Reading a minibinder's interface with a TPM domain-containing protein

The starting design is a 91-residue minibinder that lays strands and a loop against a largely helical site on its target, a TPM domain-containing protein from Membranihabitans.

Starting design: QVEIIPGPADDESMKLIYEKLKEKKGKLHVILYDDDDDDDDEDFEFFEFNIDLDNDAVVKQIKKAIKKSKNPKMKKHLKILLKIVEELKKQ

Target: MKLSLISDYFSKEEKQAVVDAIGQAEKQTSGEIRVYFERSTKKMTPMQRAYRAFRKLGMDKTEHQNGVLIYIAFGDRACAIIGDRGIHEKVGDHFWKEELEIMQTNFRRDEYVKGLQKTIQLVGEKLSYYFPYQRDDVNELDDEIYFDED

Structure prediction before any mutation:
């Protein structure tokens, strides 16, 4: 039995709620926040898959090196949060621990949108401390949410 | 605590790792991933090292990664990483 598209699990309104959360968070920071879904980690760790996605989206090529990827393996209910070099220069290994716990708690209840909205809000607040919004910031990345249906 | 340096397997990453290992008293958490946009999911390589220049275990880990890697660019840069670690351990 083939699985339905990950994108079909979310209504248009639910997708827009996540896009809106990213937009609100990005008003506070020069950092760019992106969400990436795929079906499984394919026997890799969530962190390994997250870095693959990060590279695929070109997030490691931005001028300020302060992008954040929220990665979700939908079928595995696994997630990771990673940032570029500019972020890691200012923070330590466990910087996203609380956000990961929030995501996993909500994902176990199939509350993906709720978990993402809260996580995105907190990520934005943390980024605003280190990378405050600059009036002339240019969005260098495409789509706020990416569904890797393969 | 220990700084994480994620980056593609390229010369810029190697230069940064070298500088940071000197600055951070020989301790660094390094993440290297494939520098190729077109990699197949099954071919995407990712190596992680908790480098401590006072500990010889990292040399063995890098050598093992070199043997496992099937990507020539990754293998090249893992060999450069090995040289960096070996050079700095002599100091």
């Amino acid at each position: 039995m083939k699985l339905s598209l990950i994108s079909d699990y979310f209504s248009k309104e639910e997708k827009q709620a996540v896009v809106d959360a990213i937009g609100q968070a990005e008003k506070q920071t020069s950092g760019e926040i992106r969400v990436y879904f795929e079906r499984s980690t394919k026997k890799m760790t969530p962190m390994q898959r997250a870095y693959r996605a990060f590279r695929k989206l070109g997030m490691d090529k931005t001028e300020h090196q302060n992008g954040v990827l929220i990665y979700i393996a939908f079928g595995d209910r696994a997630c990771a949060i990673i940032g570029d070099r500019g972020i890691h220069e200012k923070v330590g290994d466990h910087f996203w621990k609380e956000e990961l716990e929030i995501m996993q708690t909500n994902f176990r209840r199939d509350e993906y949108v709720k978990g993402l909205q809260k996580t995105i809000q907190l990520v934005g607040e943390k980024l605003s401390y280190y990378f405050p919004y600059q009036r002339d910031d240019v969005n260098e990345l495409d789509d706020e949410i990416y569904f890797d249906e393969d | 605590q220990v700084e994480i340096i994620p980056g593609p397997a390229d010369d810029e990453s190697m230069k940064l790792i070298y500088e940071k290992l000197k600055e951070k008293k020989g301790k660094l958490h390094v993440i290297l991933y494939d520098d190729d946009d077109d990699d197949d999911d099954e071919d995407f390589e990712f190596f992680e090292f908790n480098i401590d220049l006072d500990n010889d275990a990292v040399v063995k880990q890098i050598k093992k990664a070199i043997k496992k890697s099937k990507n020539p660019k990754m293998k090249k840069h893992l060999k450069i990483l090995l040289k960096i670690v070996e050079e700095l351990k002599k100091q």

The binder's Pro6, Ile31, Tyr33, Phe44 and Phe46 gather around the target's Tyr51, while its Pro6, Ser13 and Leu16 meet the target's Arg85. Acidic loop residues of the binder pair with basic ones on the target. All structures here, and all gains or losses in binding, are computed rather than measured. Each design is made from and compared with the best so far, called the template.

1. What's the binding verdict on G7P with K79E? Prediction: unfavorable, with much weaker binding. The binder's Gly7 only grazes the target's Arg85, and its helical Lys79 has no lasting target contact. The variant cannot be placed reliably. Proline may distort the first strand, or the charge reversal may unsettle the helix.

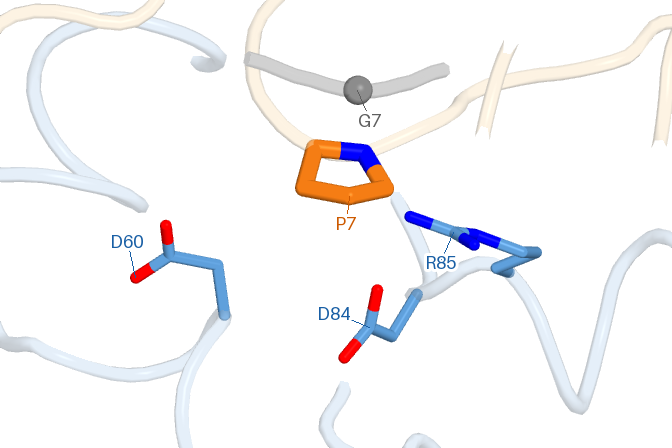
G7P near the target's Asp60, Asp84 and Arg85, with the old side chain gray, the new one orange and target residues blue. In every panel, a dashed line is a polar contact in that particular model; only those that persist from model to model count as bonds in the text.

2. Is the P8E and H29R variant a stronger binder? Prediction: no, it's a weaker one. The binder's Pro8 lies lightly against the target's Asp60 and Arg85, and its His29 brushes the target's Asp93. No dependable arrangement emerges for the variant. Glutamate gives up proline's rigidity and may repel that Asp60, though the arginine could also be responsible.

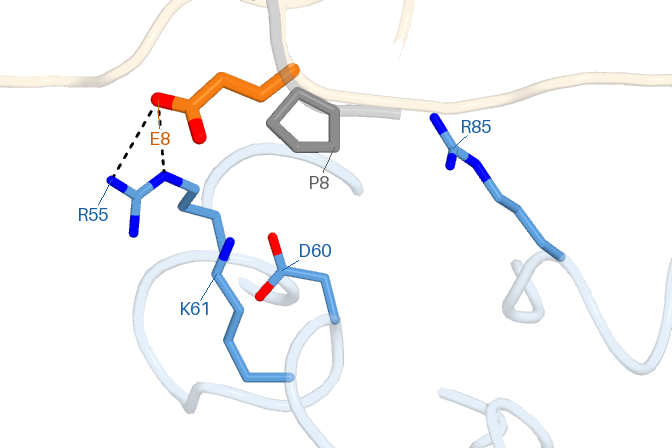
P8E with the target's Arg55, Asp60, Lys61 and Arg85.

3. Do G7D and D41T leave affinity intact? Prediction: no, affinity drops sharply. In the template, the binder's Asp41 forms salt bridges with the target's Lys42, Arg49 and Arg52, which neutral threonine cannot do. That is a plausible cost, but Gly7 of the binder also changes, and the variant's position is uncertain.

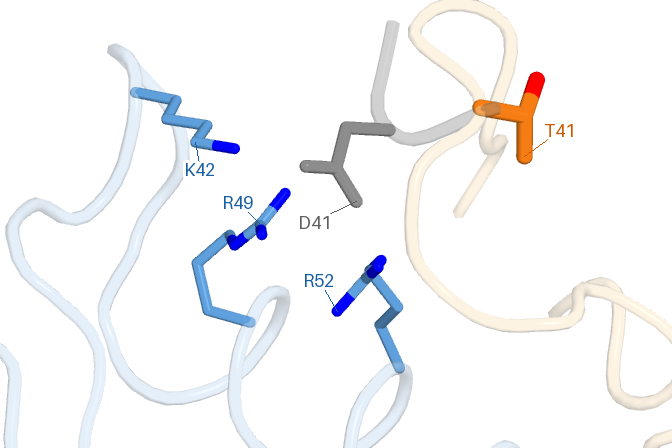
D41T laid onto the template's pose, with the target's Lys42, Arg49 and Arg52.

4. Is the design with I4L, P6K and F46D going to bind worse? Prediction: yes, far worse. The binder's Ile4 rests on the target's Asp93, Pro6 on the target's Tyr51, Arg85 and His88, and Phe46 on the target's Met47, Gln48 and Tyr51. The variant finds no convincing fit, perhaps because charges replace two nonpolar rings. No mutation can be singled out.

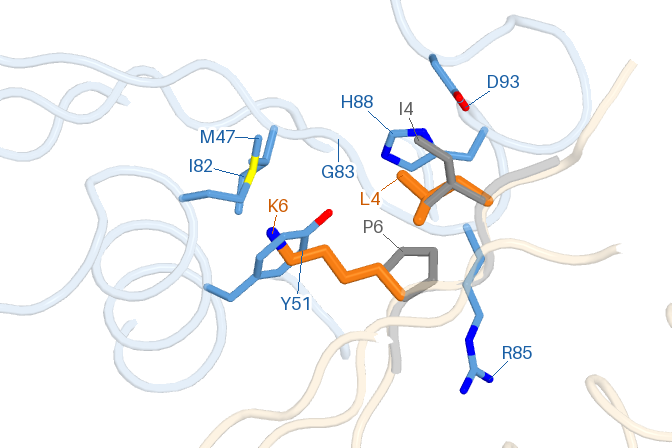
P6K and I4L laid onto the template's pose, near the target's Tyr51, Arg85, His88 and Asp93.

5. What's the verdict on L32V, D41G and F46E? Prediction: unfavorable, with a large loss of binding. The binder's Leu32 makes no regular target contact, but glycine removes Asp41's charge and glutamate replaces the Phe46 ring that lies against the target's Tyr51. Either loss might explain why the model cannot settle on a complex.

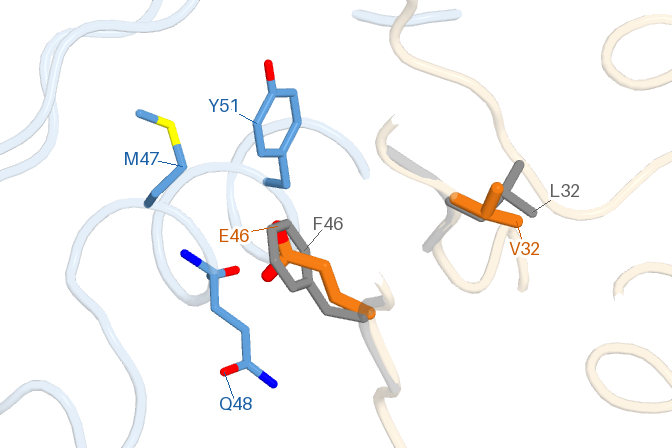
F46E and L32V laid onto the template's pose, with the target's Met47, Gln48 and Tyr51.

6. Do S13A, I31K and D34S make a stronger binder? Prediction: yes, stronger. The binder's Asp34 hardly reaches the target's Arg55, whereas Ser34 hydrogen-bonds to it through both side chain and backbone. Lys31, with its long hydrocarbon stem, keeps isoleucine's packing on the target's Tyr51. Ala13 gives up a hydrogen bond to the target's Arg85, and the binder's Phe44 gains contact with the target's Met44. The serine's bonds may drive the gain, but credit is shared, and all three mutations enter the template.

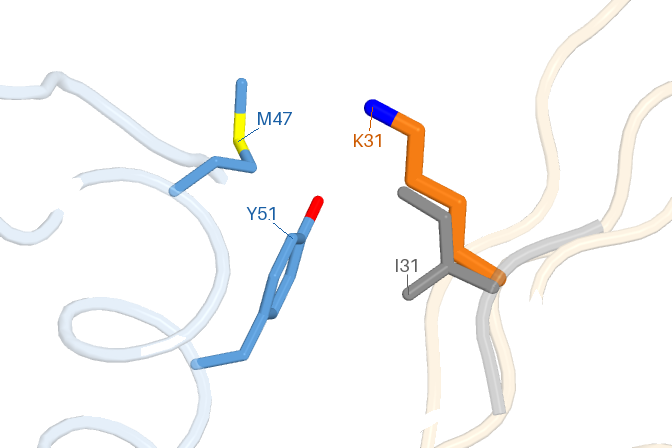
I31K beside the target's Met47 and Tyr51.

7. Do D10N, K31M and Y33M leave affinity intact? Prediction: no, it falls steeply. The binder's Asp10 has no stable target partner, and its Lys31 leans on the target's Tyr51. Its Tyr33 packs against the target's Tyr51, Arg55 and Asp60 and hydrogen-bonds to that aspartate. Methionine offers neither ring nor hydroxyl, making Y33M a likely suspect, although the variant's contacts remain unresolved.

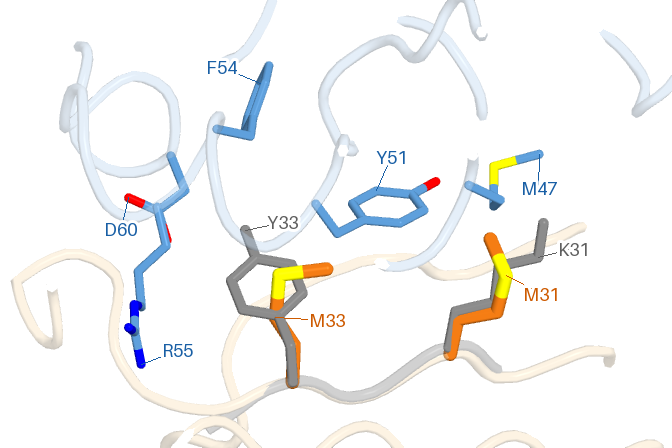
Y33M and K31M laid onto the template's pose, near the target's Tyr51, Phe54, Arg55 and Asp60.

8. Is the P6L and K20Y variant going to bind worse? Prediction: yes, much worse. The binder's Lys20 only skims the target's Glu89, while its Pro6 nestles among the target's Tyr51, Arg85 and His88, with a backbone hydrogen bond to Arg85. The variant has no trustworthy placement. Designs with lysine and leucine here both lose, so proline's compact shape may matter more than hydrophobicity alone.

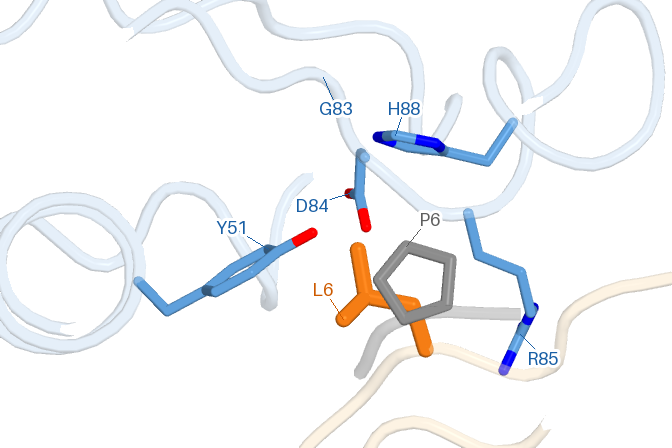
P6L among the target's Tyr51, Arg85 and His88.

9. What's the verdict on Q1D with I4L? Prediction: favorable, with stronger binding. Leu4 keeps isoleucine's contact with the target's Asp93 and adds packing on the target's His88, perhaps because it branches farther from the backbone. Asp1 lightly touches the target's Gly92, Asp93 and His94, where glutamine brushed only Asp93. The binder's His29 also gains a hydrogen bond to that aspartate. Both mutations join the template, which suggests that the loss in design 4 came from I4L's companions.

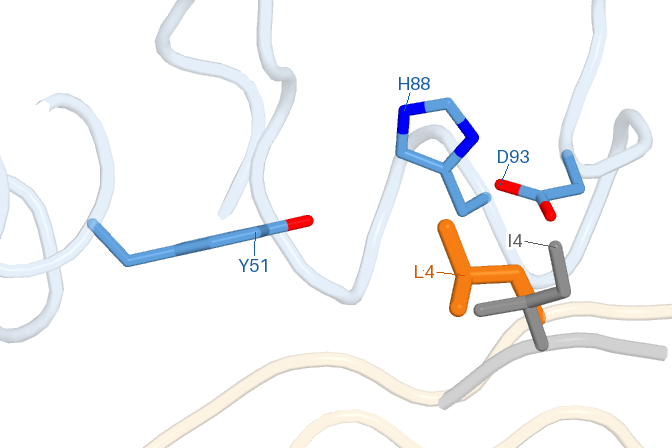
I4L with the target's Tyr51, His88 and Asp93.

10. Is the E12N and S34Y variant a stronger binder? Prediction: no, it's far weaker. Tyr34 loses serine's hydrogen bonds to the target's Arg55, and the binder's Asp38 and Phe44 lose hold of that arginine too. The bulky ring may displace the loop. Asn12 also gives up glutamate's faint contacts with the target's Gln65 and Arg85.

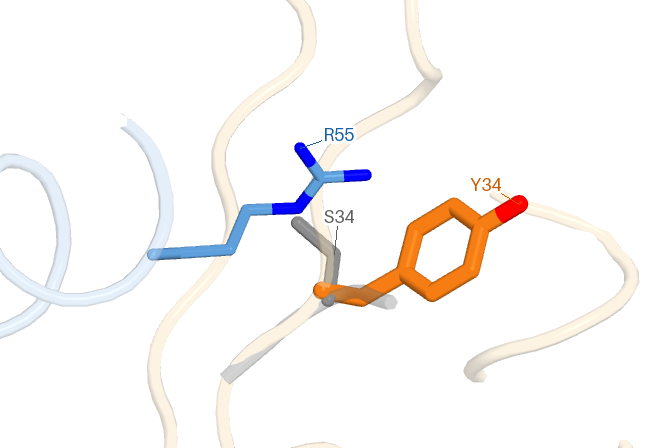
S34Y near the target's Arg55.

11. Do D10Y and F46L leave affinity intact? Prediction: no, it drops a long way. The binder's Asp10 is only marginally in touch with the target's Arg85, while its Phe46 covers the target's Met47, Gln48 and Tyr51. The variant yields no credible complex. Leucine is nonpolar but may lack the broad, flat face this patch needs; the added tyrosine could also interfere.

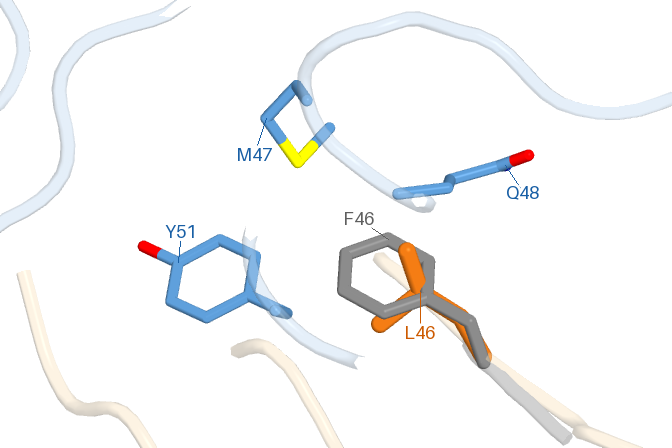
F46L laid onto the template's pose, with the target's Met47, Gln48 and Tyr51.

12. Is the E3D and L4T variant going to bind worse? Prediction: yes, worse. Thr4 keeps contact with the target's Asp93 and adds a hydrogen bond to it, but loses leucine's packing on the target's His88. The shorter Asp3 loses a glancing contact with the target's Glu89. The new bond apparently does not repay these losses.

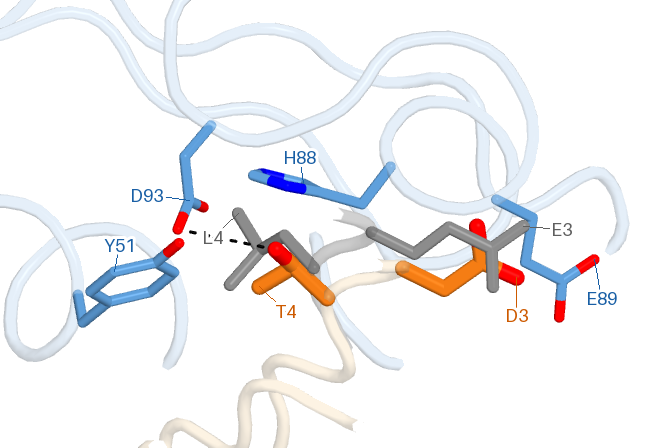
L4T and E3D with the target's His88, Glu89 and Asp93.

13. What's the verdict on D1E with D37S? Prediction: indifferent, with no real change in binding. Glu1 still brushes the target's Gly92 and Asp93, though no longer His94. Ser37 drops aspartate's salt bridge to the target's Lys61, which therefore seems dispensable. The template stays as it is.

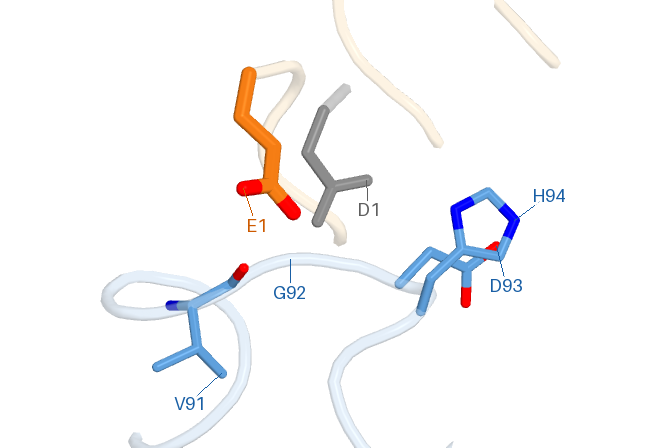
D1E beside the target's Gly92, Asp93 and His94.

14. Do G7K and F44R make a stronger binder? Prediction: no, a much weaker one. The binder's Phe44 packs on the target's Met44, Tyr51, Arg52 and Arg55, so arginine would bring positive charge to an already positive patch. Lysine might likewise repel the target's Arg85, which the binder's Gly7 grazes. Both are inferences, since the variant cannot be positioned with confidence.

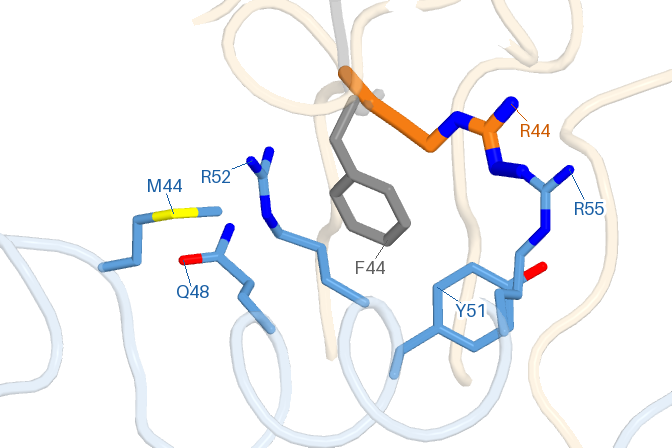
F44R with the target's Met44, Tyr51, Arg52 and Arg55.

15. Do H29N and D35Q leave affinity intact? Prediction: affinity actually increases. Asn29 keeps histidine's hydrogen bond to the target's Asp93, and Gln35 just reaches the target's Arg55, where aspartate had no lasting contact. The binder's Asp1 gains hydrogen bonds to the target's His94, and its Val2 pairs backbones with the target's Asp93, though its Asp38 loses a backbone bond to Arg55. The smaller asparagine may let the chain's start settle closer, but neither mutation is tested alone. Both pass into the template.

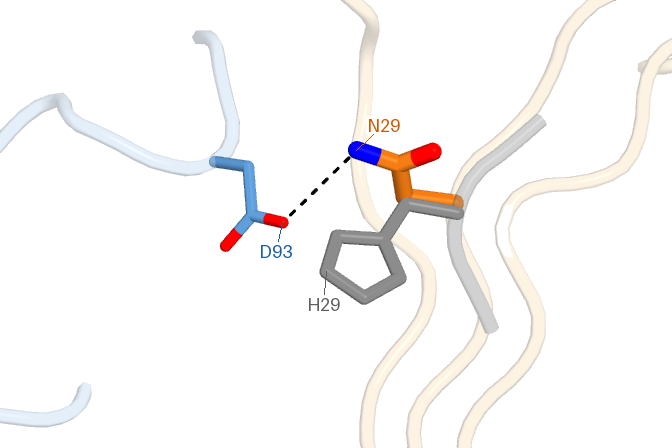
H29N beside the target's Asp93.

16. Is the design with I5G, F44M and F46I going to bind worse? Prediction: yes, by a wide margin. The binder's Ile5 packs on the target's Arg85, and both phenylalanines lie against the target's Tyr51. The variant's placement is unreliable. Glycine may loosen the strand, and the other replacements, though nonpolar, may fit less well than aromatic rings.

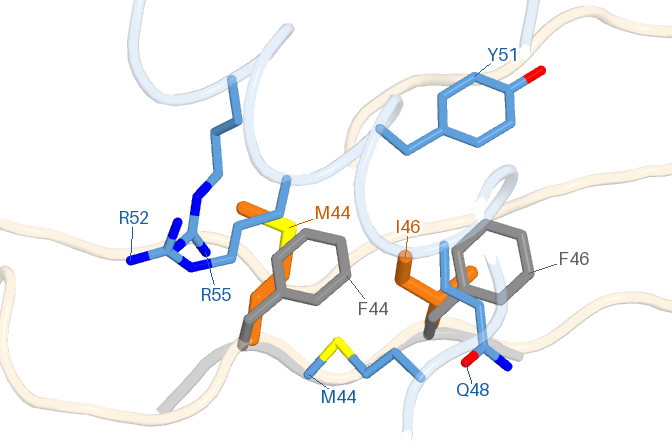
F44M and F46I laid onto the template's pose, near the target's Gln48, Tyr51, Arg52 and Arg55.

Design 15 is the best overall, carrying Q1D, I4L, S13A, H29N, I31K, D34S and D35Q. Its interface is modelled with confidence, and it is predicted to bind far better than the starting design.

Final design: DVELIPGPADDEAMKLIYEKLKEKKGKLNVKLYSQDDDDDDEDFEFFEFNIDLDNDAVVKQIKKAIKKSKNPKMKKHLKILLKIVEELKKQ

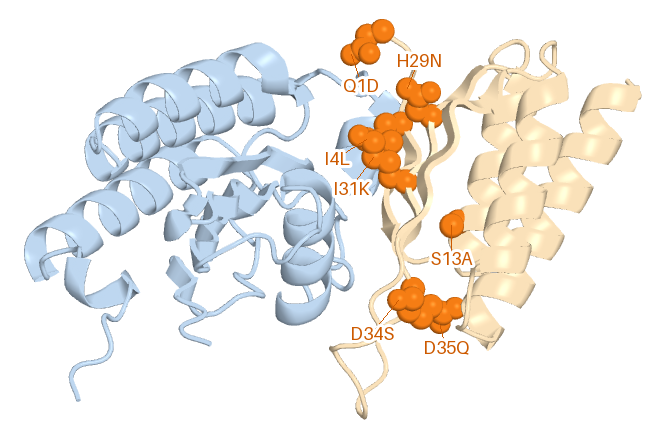
The final complex, with the target pale blue, the binder pale orange and side chains that differ from the start as orange spheres.

What does this target want? The predictions favor rings around its Tyr51, supplied by the binder's Pro6, Tyr33, Phe44 and Phe46, with Tyr33 also hydrogen-bonding to the target's Asp60. They favor leucine at binder position 4 against the target's His88, and a small hydrogen-bonding serine at position 34 beside the target's Arg55. Around the target's Asp93 and His94, the preferred arrangement has backbone pairing from the binder's Val2, hydrogen bonds from its Asp1 and Asn29, and a salt bridge from its Lys31. The binder's Ile5, Pro6 and Leu16 pack on the target's Arg85, with which its Glu12 forms a salt bridge.

The predictions argue against replacing those rings, even with other nonpolar side chains, and against bulk at binder position 34 or threonine at position 4. Designs that alter the binder's Gly7, Pro8 or Asp41 also fare poorly. Because every mutation comes with others, these preferences are inferred from combinations.